# Mutating a minibinder against a Mucilaginibacter Arm DNA-binding domain

The binder covered a surface of β-strands and adjoining loops, where aromatic side chains lay among lysines and arginines. That surface belonged to the target, an Arm DNA-binding domain-containing protein from Mucilaginibacter.

Target sequence: MIEKSFGYFFFLKQTKNKCDDVRFIYLKITVNGKSNEISTKRKCEPSKWDARSGRVNGSNVATKELNRFLNVFAMQVYQAKRWLMENKKEVSAQALKEVMTGNYGKPRIIS

Starting binder, a helical chain of 69 residues: SDEMDAVNYAIQAAIEDNGFSPEAKAELQKVTSRKEAEEVVKKYGGEKALKQFRGFVKEYLAGADEDDQ

Backbone model:
Amino acid sequence: MIEKSFGYFFFLKQTKNKCDDVRFIYLKITVNGKSNEISTKRKCEPSKWDARSGRVNGSNVATKELNRFLNVFAMQVYQAKRWLMENKKEVSAQALKEVMTGNYGKPRIIS
Amino acid sequence: SDEMDAVNYAIQAAIEDNGFSPEAKAELQKVTSRKEAEEVVKKYGGEKALKQFRGFVKEYLAGADEDDQ
């Protein structure tokens, strides 16, 4: 049985408009060399972001809550992966994103 | 700053793709420039890892045009 590679990390999404004081936090998921990105819908000032840890610097209540949210968000990736495996579905970055965003298995119009 | 943002992104992406040793990860945590990051990536992952790293840098700098908002 061949085990597929799987990894993820959080980052601040680059924007063309450098006037923004905050940037959205995204999660990059990579499965077997193919990746996809999911917005956490949360924002962070670049000056407070630790890119090496993928977390927000600081110890105030708001920072601790945001980092806790990021921990939970990451756990949802593993929950989505387990769900796909239990239902005998292919595990891919696209499928993980669809499960996490509530779009997996939804009907679509086929032309 | 944009360059170092891209370098930090590419370091994390390379770690996830290449499974670098603890020694390599420790050296990557200490780099302060793109040149240093490339040297460490090449040292531990060879030309293949270096090419991937450069691709990640370009991906990051170009990524704003392909936002999935």
């Amino acid at each position: 049985m061949i085990e597929k590679s799987f990894g993820y990390f959080f980052f601040l999404k680059q924007t063309k408009n450098k006037c923004d004081d905050v940037r959205f936090i995204y999660l990059k998921i990579t499965v077997n060399g193919k990746s996809n990105e999911i917005s956490t819908k949360r924002k962070c000032e670049p000056s407070k972001w630790d890119a090496r840890s993928g977390r927000v610097n600081g110890s105030n209540v708001a920072t601790k809550e945001l980092n806790r949210f990021l921990n939970v968000f990451a756990m949802q990736v593993y929950q989505a992966k387990r769900w796909l495996m239990e239902n005998k579905k292919e595990v891919s970055a696209q499928a993980l994103k669809e499960v996490m965003t509530g779009n997996y298995g939804k009907p679509r119009i086929i032309s | 700053s944009d360059e170092m943002d891209a370098v930090n992104y590419a370091i994390q992406a390379a770690i996830e793709d290449n499974g670098f040793s603890p020694e390599a990860k420790a050296e990557l945590q200490k780099v302060t420039s793109r040149k240093e990051a490339e040297e460490v990536v090449k040292k531990y992952g060879g030309e293949k890892a270096l090419k991937q790293f450069r691709g990640f840098v370009k991906e990051y700098l170009a990524g704003a045009d392909e936002d999935d908002q």

All structures and binding effects described here were predicted by computation, not measured. A script chose the mutations, applying each set to the best design so far, the incumbent. Mutated positions always belong to the binder, and target residues are identified as such.

## 1. p.Asp2His

Asp2, at the start of helix 1, formed a salt bridge with target Lys18. The histidine design ranked lower than the starting binder. It could not be placed reliably on the target, perhaps because a mostly neutral ring could not replace the charge pairing.

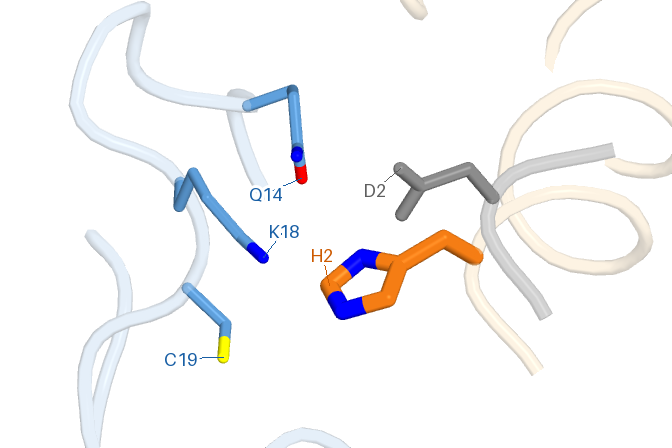
The p.Asp2His site near target Gln14, Lys18 and Cys19, with the old side chain gray, the new one orange and target residues blue. These views use one predicted model apiece and draw its polar contacts as dashes; the text counts only contacts that most of the models share.

## 2. p.Leu61Tyr

Leu61, in helix 4, only grazed target Gln14. Tyrosine was predicted to diminish binding. The binder's position became uncertain, which so marginal a contact did not explain.

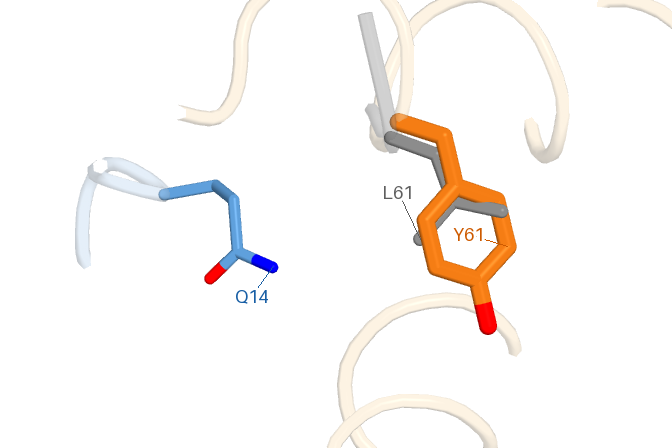
The p.Leu61Tyr variant overlaid on the earlier pose, beside target Gln14.

## 3. p.Glu16Asn, p.Ala64Glu, p.Asp68Ala

Glu16 in helix 1 rested on target Gly7 and Phe9. In the C-terminal tail, Ala64 lay against target Thr15 and Lys16, and Asp68 brushed target Tyr26. The predicted effect was positive, making this design the incumbent.

Asn16 retained the Gly7 contact, Glu64 skimmed target Lys13 and Gln14, and Ala68 skimmed target Thr15 and Phe24. Binder Asn8 lost its hydrogen bond to target Arg52. These contacts offered no clear reason for the gain, and no single mutation could be credited.

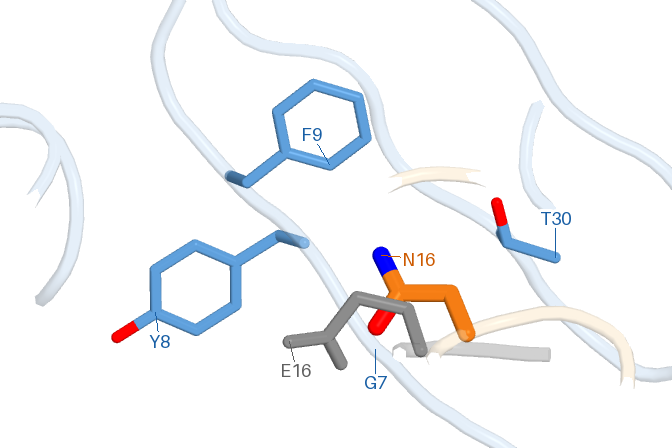
The p.Glu16Asn site with target Gly7, Tyr8, Phe9 and Thr30.

## 4. p.Asn16Lys

Asn16 sat against target Gly7. Lysine there was predicted to be strongly deleterious, and no dependable binding mode emerged. Length alone seemed an unlikely cause, since glutamate had fitted; positive charge probably suited this basic surface poorly.

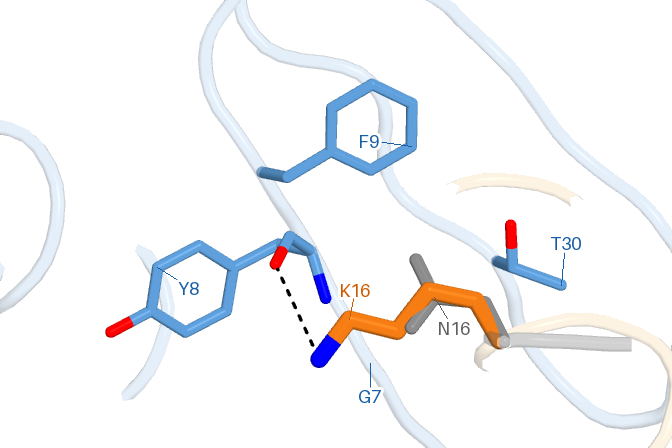
The p.Asn16Lys site facing target Gly7, Tyr8, Phe9 and Thr30.

## 5. p.Asp2Glu, p.Asn8Gly, p.Lys30Val

In the incumbent, Asp2 lightly touched target Gln14 and Arg23, Asn8 leaned on target Ala51, and Lys30 in helix 2 had no lasting partner. The design ranked far lower, with its placement unresolved. Glycine and valine both favor helices less than the residues they replaced, so a less stable fold was one possible cause.

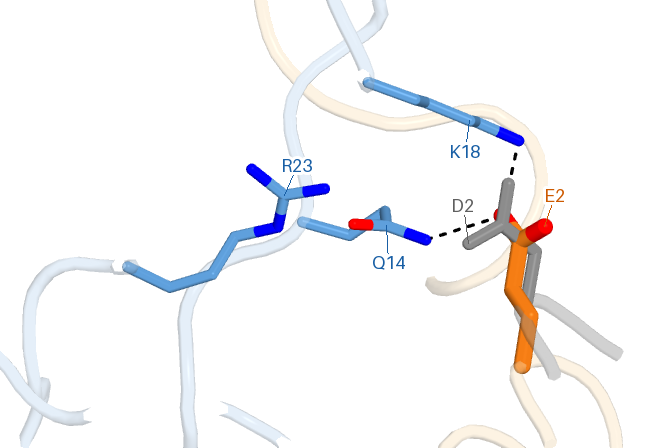
The p.Asp2Glu site with target Gln14, Lys18 and Arg23.

## 6. p.Gln12Gly, p.Glu64Ile, p.Asp67Asn

Gln12 in helix 1 packed against target Phe9, while Glu64 grazed target Lys13 and Gln14. In the tail, Asp67 lay on target Phe24, hydrogen-bonded to target Ser39 and formed a salt bridge with target Lys41. By the score, the variant was far inferior. It found no convincing pose, plausibly because it gave up helix packing and tail charge together.

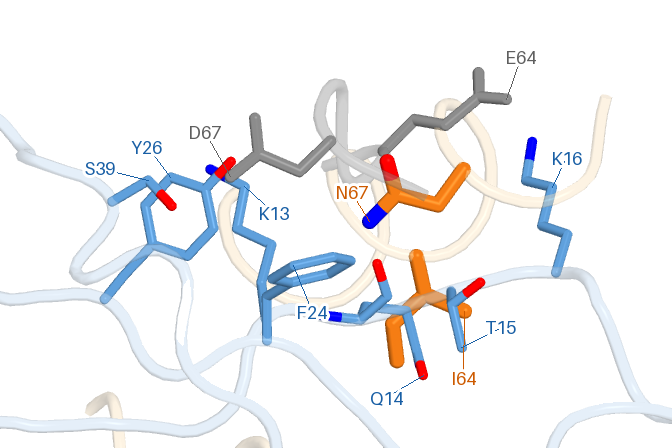
The p.Asp67Asn and p.Glu64Ile sites overlaid on the earlier pose, near target Lys13, Gln14, Phe24 and Ser39.

## 7. p.Tyr9Phe, p.Asp17Ser, p.Asp65Leu

Tyr9 in helix 1 nestled against target Phe9, Phe11 and Lys28, hydrogen-bonding to Lys28 and target Glu37. Asp17, farther along, brushed target Thr30 and Gly33. Asp65 in the tail touched target Lys13 and hydrogen-bonded to target Tyr26. The predicted effect was strongly negative, and the complex was poorly defined. Losing the Tyr9 hydroxyl and Asp65 carboxylate may have removed polar anchors, though their roles were not separated.

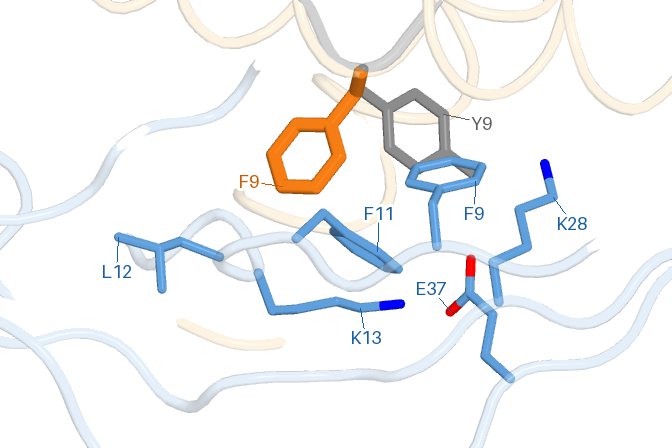
The p.Tyr9Phe variant overlaid on the earlier pose, among target Phe9, Phe11, Lys28 and Glu37.

## 8. p.Asn8Asp

Asn8 in helix 1 rested on target Ala51. Aspartate was predicted to be neutral, so the incumbent stayed. Asp8 kept that contact and added a salt bridge to target Arg52, which also gained a hydrogen bond to the backbone of binder Leu28. The cost of stripping water from the charges may have offset the pairing.

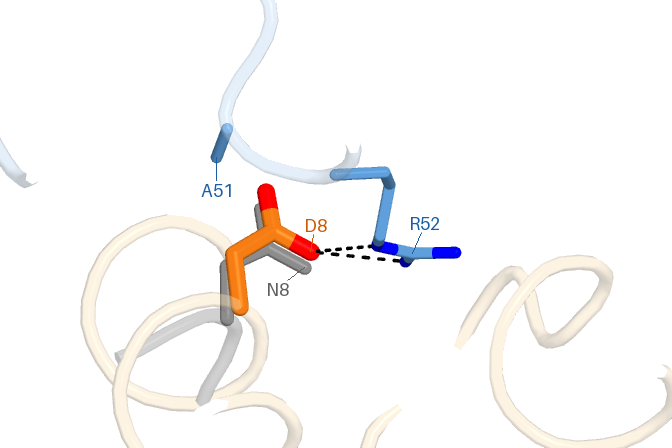
The p.Asn8Asp site beside target Ala51 and Arg52.

## 9. p.Tyr9Pro, p.Asn16Gln, p.Glu59Leu

Tyr9 lay on target Phe9, Phe11 and Lys28, and Asn16 on target Gly7. Glu59 in helix 4 paired with Lys28, close to the like charge of target Glu37. These mutations were predicted to diminish binding sharply, and no trustworthy pose remained. Proline probably disrupted helix 1, while Lys28 lost both its tyrosine and glutamate partners.

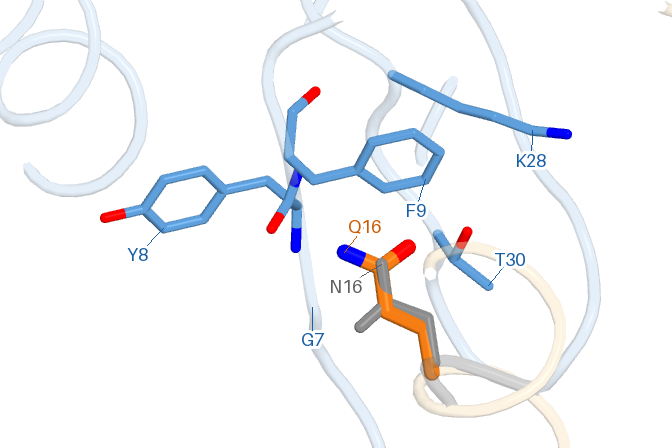
The p.Asn16Gln site overlaid on the earlier pose, near target Gly7, Tyr8, Phe9 and Thr30.

## 10. p.Asp2Glu, p.Asn16Gln, p.Asp67Glu

Asp2 grazed target Gln14 and Arg23, Asn16 met target Gly7, and Asp67 engaged target Phe24, Ser39 and Lys41. The design ranked far below the incumbent.

Glu2 reached target Lys18, and Gln16 spread over target Gly7, Tyr8, Phe9 and Thr30. However, Glu67 held no steady contact, and the links from binder Tyr9 to target Glu37 and binder Glu59 to target Lys28 disappeared. Those losses apparently outweighed the added packing.

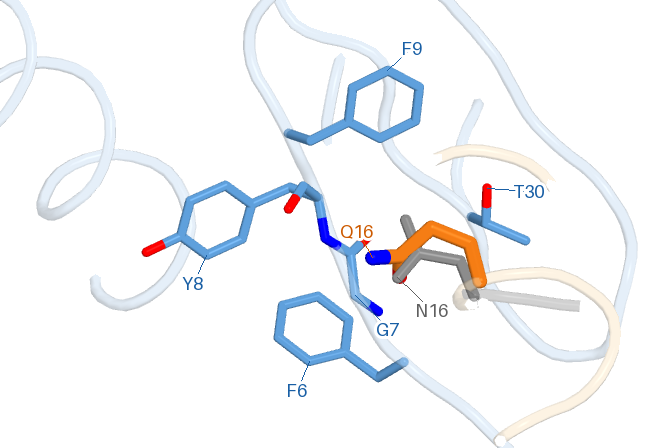
The p.Asn16Gln site against target Gly7, Tyr8, Phe9 and Thr30.

## 11. p.Asp67Asn

Asp67 tied the tail to target Phe24, Ser39 and Lys41. Its uncharged counterpart was predicted to be deleterious. Asn67 had no persistent partner, and binder Tyr9 lost its bond to target Glu37, although binder Asn8 regained target Arg52. Since glutamate had also detached, this site probably needed both negative charge and short reach.

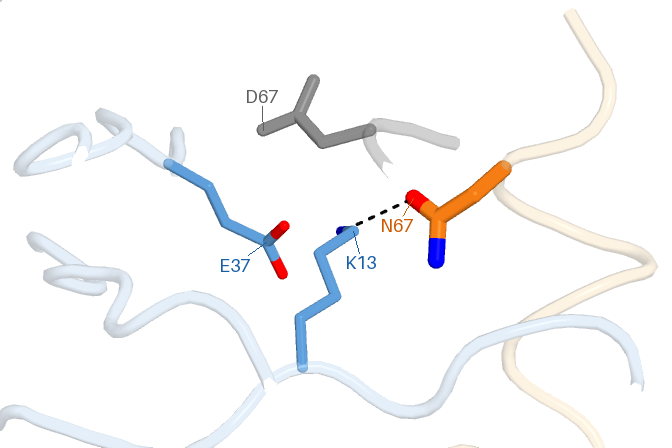
The p.Asp67Asn site with the old binder overlaid on the new pose, showing target Lys13 and Glu37.

## 12. p.Asn8Phe, p.Tyr60Gln, p.Glu64Lys

Asn8 touched target Ala51, and Glu64 skimmed target Lys13 and Gln14. Tyr60 in helix 4 packed against Gln14 and hydrogen-bonded to the backbone of target Leu12. The result was inferior by the score.

Phe8 covered target Ala51 and Arg52. Gln60 preserved the backbone bond but lost the packing, Lys64 only brushed the target's Gln14–Lys16 loop, and binder Glu59 lost its salt bridge. Removing a ring and adding positive charge beside a basic loop could both have hurt.

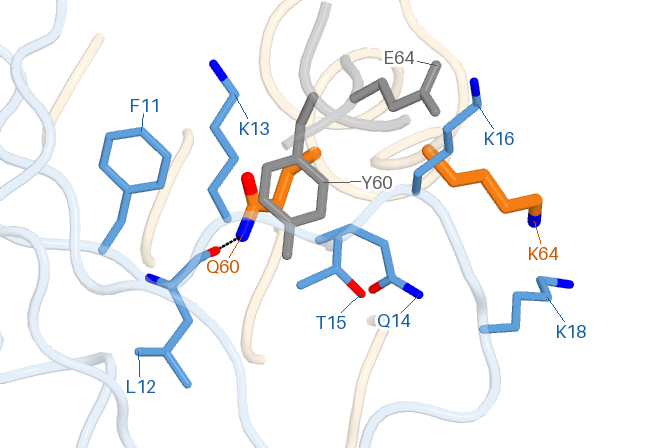
The p.Tyr60Gln and p.Glu64Lys sites near target Leu12, Lys13, Gln14 and Lys16.

## 13. p.Asn18Gln

Asn18, in the loop after helix 1, made no steady target contact. Glutamine was predicted to boost binding, and this design became the incumbent.

Gln18 also stayed clear of the target. Elsewhere, binder Asn8 hydrogen-bonded to target Arg52, Asn16 packed against target Phe9, and Asp17 settled on target Thr30. The benefit was presumably indirect, perhaps through a better-seated helix 1.

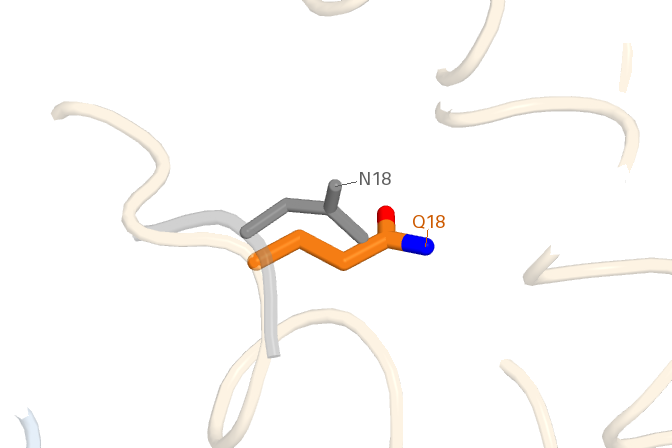
The p.Asn18Gln site, with no target residue near enough to draw.

## 14. p.Lys30Gln, p.Phe56Tyr, p.Glu59Gly, p.Asp67Asn

Lys30 brushed target Arg52, and Phe56 in helix 4 brushed target Lys28. Glu59 and Asp67 formed salt bridges with target Lys28 and Lys41, respectively. The predicted effect was heavily negative.

The binder adopted a different pose, with Gln30 still grazing Arg52 and Tyr56 now near target Phe6 and Gly7. Neither Gly59 nor Asn67 held a contact, suggesting that the acids had helped set the orientation.

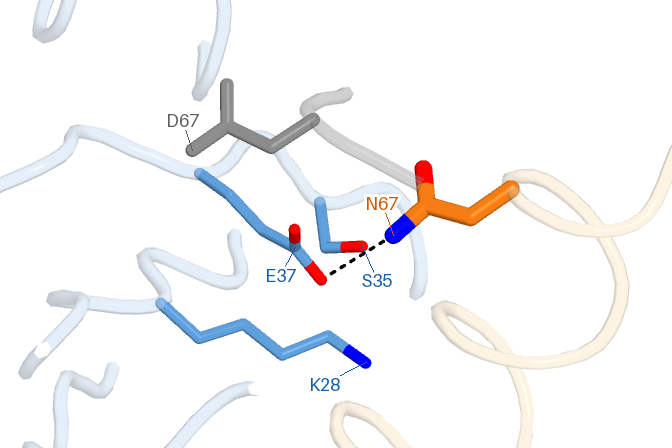
The p.Asp67Asn site with the old binder overlaid on the new pose, showing target Lys28, Ser35 and Glu37.

## 15. p.Asn8Asp, p.Asp17Tyr, p.Tyr60Leu

Asn8 contacted target Ala51 and Arg52, and Asp17 rested on target Thr30. Tyr60 packed against target Gln14 and hydrogen-bonded to target Arg23 and the target Leu12 backbone. This combination ranked much lower.

In a different pose, Asp8 paired with Arg52, Tyr17 lay on target Phe6, and Leu60 moved to target Phe9. Asp8 alone had been neutral, so bulk at 17 or the missing Tyr60 hydrogen bonds seemed likelier causes.

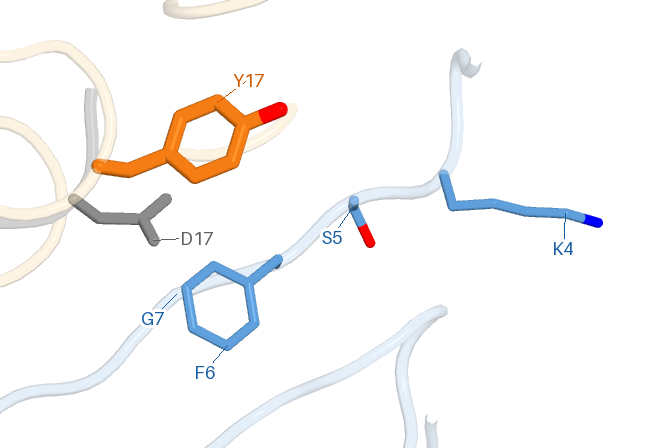
The p.Asp17Tyr site with the old binder overlaid on the new pose, near target Lys4, Ser5, Phe6 and Gly7.

## 16. p.Asp17Thr, p.Phe56Trp, p.Ala68Asp

Asp17 lay on target Thr30, Phe56 grazed target Lys28, and Ala68 skimmed target Thr15 and Phe24. Together the mutations were predicted to diminish binding.

Thr17 and Trp56 kept their predecessors' contacts, and Asp68 brushed target Lys41. The pose shifted, and binder Glu64 traded target Lys16 for target Lys13 and Gln14. Lys28 lost its packing with binder Tyr9 and its salt bridge with binder Glu59, which may explain the decline.

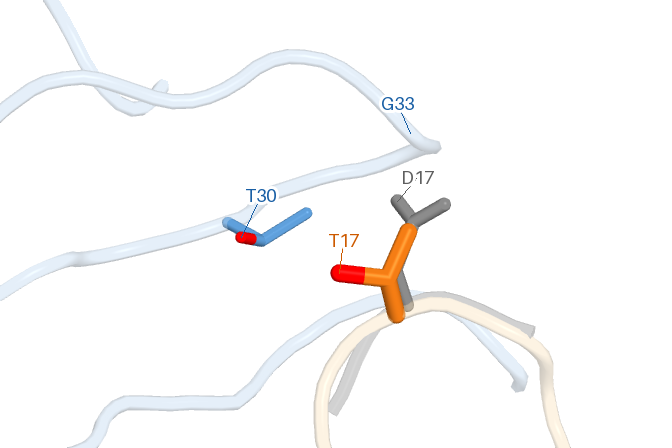
The p.Asp17Thr site beside target Thr30 and Gly33.

## 17. p.Asn8Asp, p.Asp17Tyr, p.Gln29Leu, p.Glu64Ala

Asn8 and the backbone of Gln29 in helix 2 both hydrogen-bonded to target Arg52. Asp17 touched target Thr30, and Glu64 formed a salt bridge with target Lys16. The design was far inferior by the score, and its docking was uncertain. Tyr17 had now appeared in two large declines, though never alone; losing the Glu64 charge may have contributed.

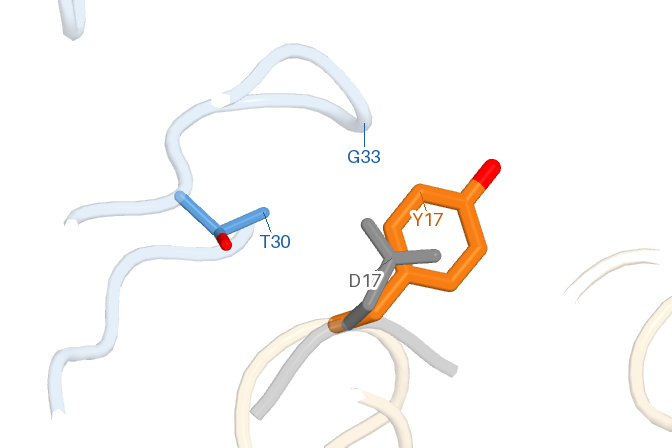
The p.Asp17Tyr site near target Thr30 and Gly33.

## 18. p.Asp5Met, p.Asn8Asp, p.Phe56Trp, p.Leu61Tyr

In helix 1, Asp5 paired with target Arg23, and Asn8 contacted target Ala51 and Arg52. Phe56 and Leu61 only grazed target Lys28 and Gln14, respectively. The set was predicted to be beneficial and replaced the incumbent.

Met5 packed against target Pro46, Asp8 formed a salt bridge with Arg52, and Trp56 and Tyr61 remained peripheral. Binder Asp67 took over from Asp65 in hydrogen-bonding to target Tyr26. Methionine against a nonpolar proline ring was a plausible source of the gain, but was never tested alone. Tyr61 had ranked lower by itself, so context evidently mattered.

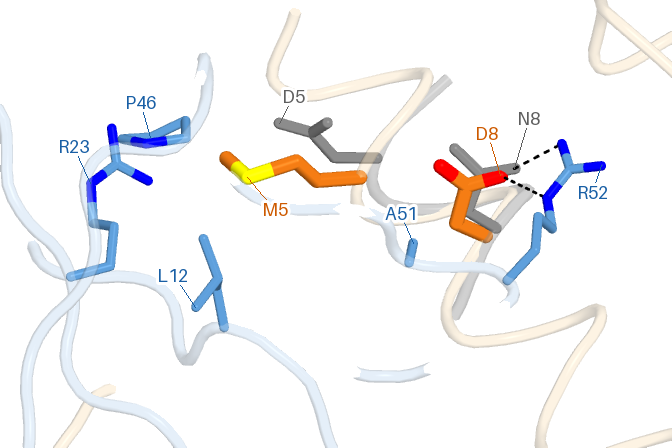
The p.Asn8Asp and p.Asp5Met sites with target Arg23, Pro46, Ala51 and Arg52.

## 19. p.Glu66Arg

Glu66 in the tail hydrogen-bonded through its backbone to target Tyr26. With arginine, the design ranked lower.

Arg66 barely reached Tyr26. Binder Asp65 gained contacts with target Phe24 and Tyr26 but lost its backbone pairing with target Gln14, and binder Asp67 lost its bond to Tyr26. Reversing the charge probably rearranged the acidic tail on this basic surface.

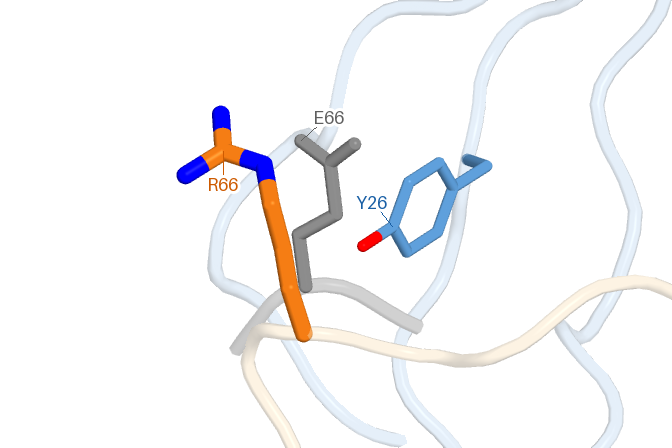
The p.Glu66Arg site beside target Tyr26.

## The final design

Design 18 was the overall best, ranking far higher than the start, with a confidently predicted interface. It carried p.Asp5Met, p.Asn8Asp, p.Glu16Asn, p.Asn18Gln, p.Phe56Trp, p.Leu61Tyr, p.Ala64Glu and p.Asp68Ala.

Final sequence: SDEMMAVDYAIQAAINDQGFSPEAKAELQKVTSRKEAEEVVKKYGGEKALKQFRGWVKEYYAGEDEDAQ

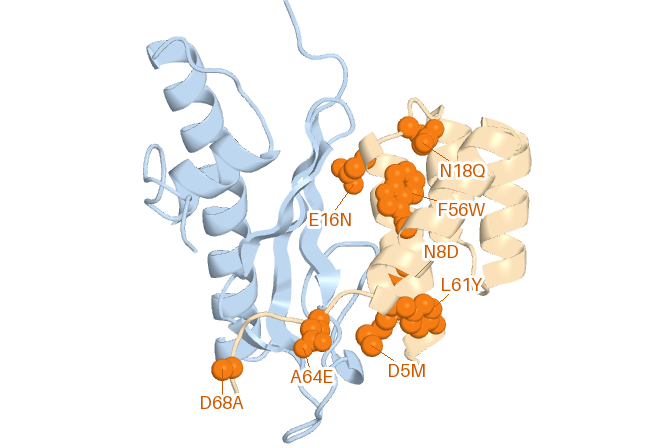
The final complex, with the target pale blue, the binder pale orange and side chains differing from the start as orange spheres.

## What the predictions favored

In helix 1, the predictions favored Tyr9, whose ring packed on target Phe9 and Phe11 while its hydroxyl reached target Lys28 and Glu37. Gln12, Ala13 and a short, neutral Asn16 completed the cover over target Phe9. Nonpolar Met5 suited target Pro46, and either asparagine or aspartate at 8 suited target Arg52, which the backbone at binder positions 29 and 31 also held.

Helix 4 supplied Tyr60 against target Leu12 and Gln14, and acidic Glu59 for target Lys28. The preferred tail was acidic too, with Glu64 at target Lys16, Asp65 and Glu66 making backbone bonds to target Gln14 and Tyr26, and specifically aspartate at 67 for target Ser39 and Lys41.

The predictions disfavored positive charge at 16 or 66, histidine at 2, and loss of the charge at 67. With less certainty, because these came only in combinations, they also disfavored glycine or proline within helices, tyrosine at 17, and replacing either Tyr9 or Tyr60.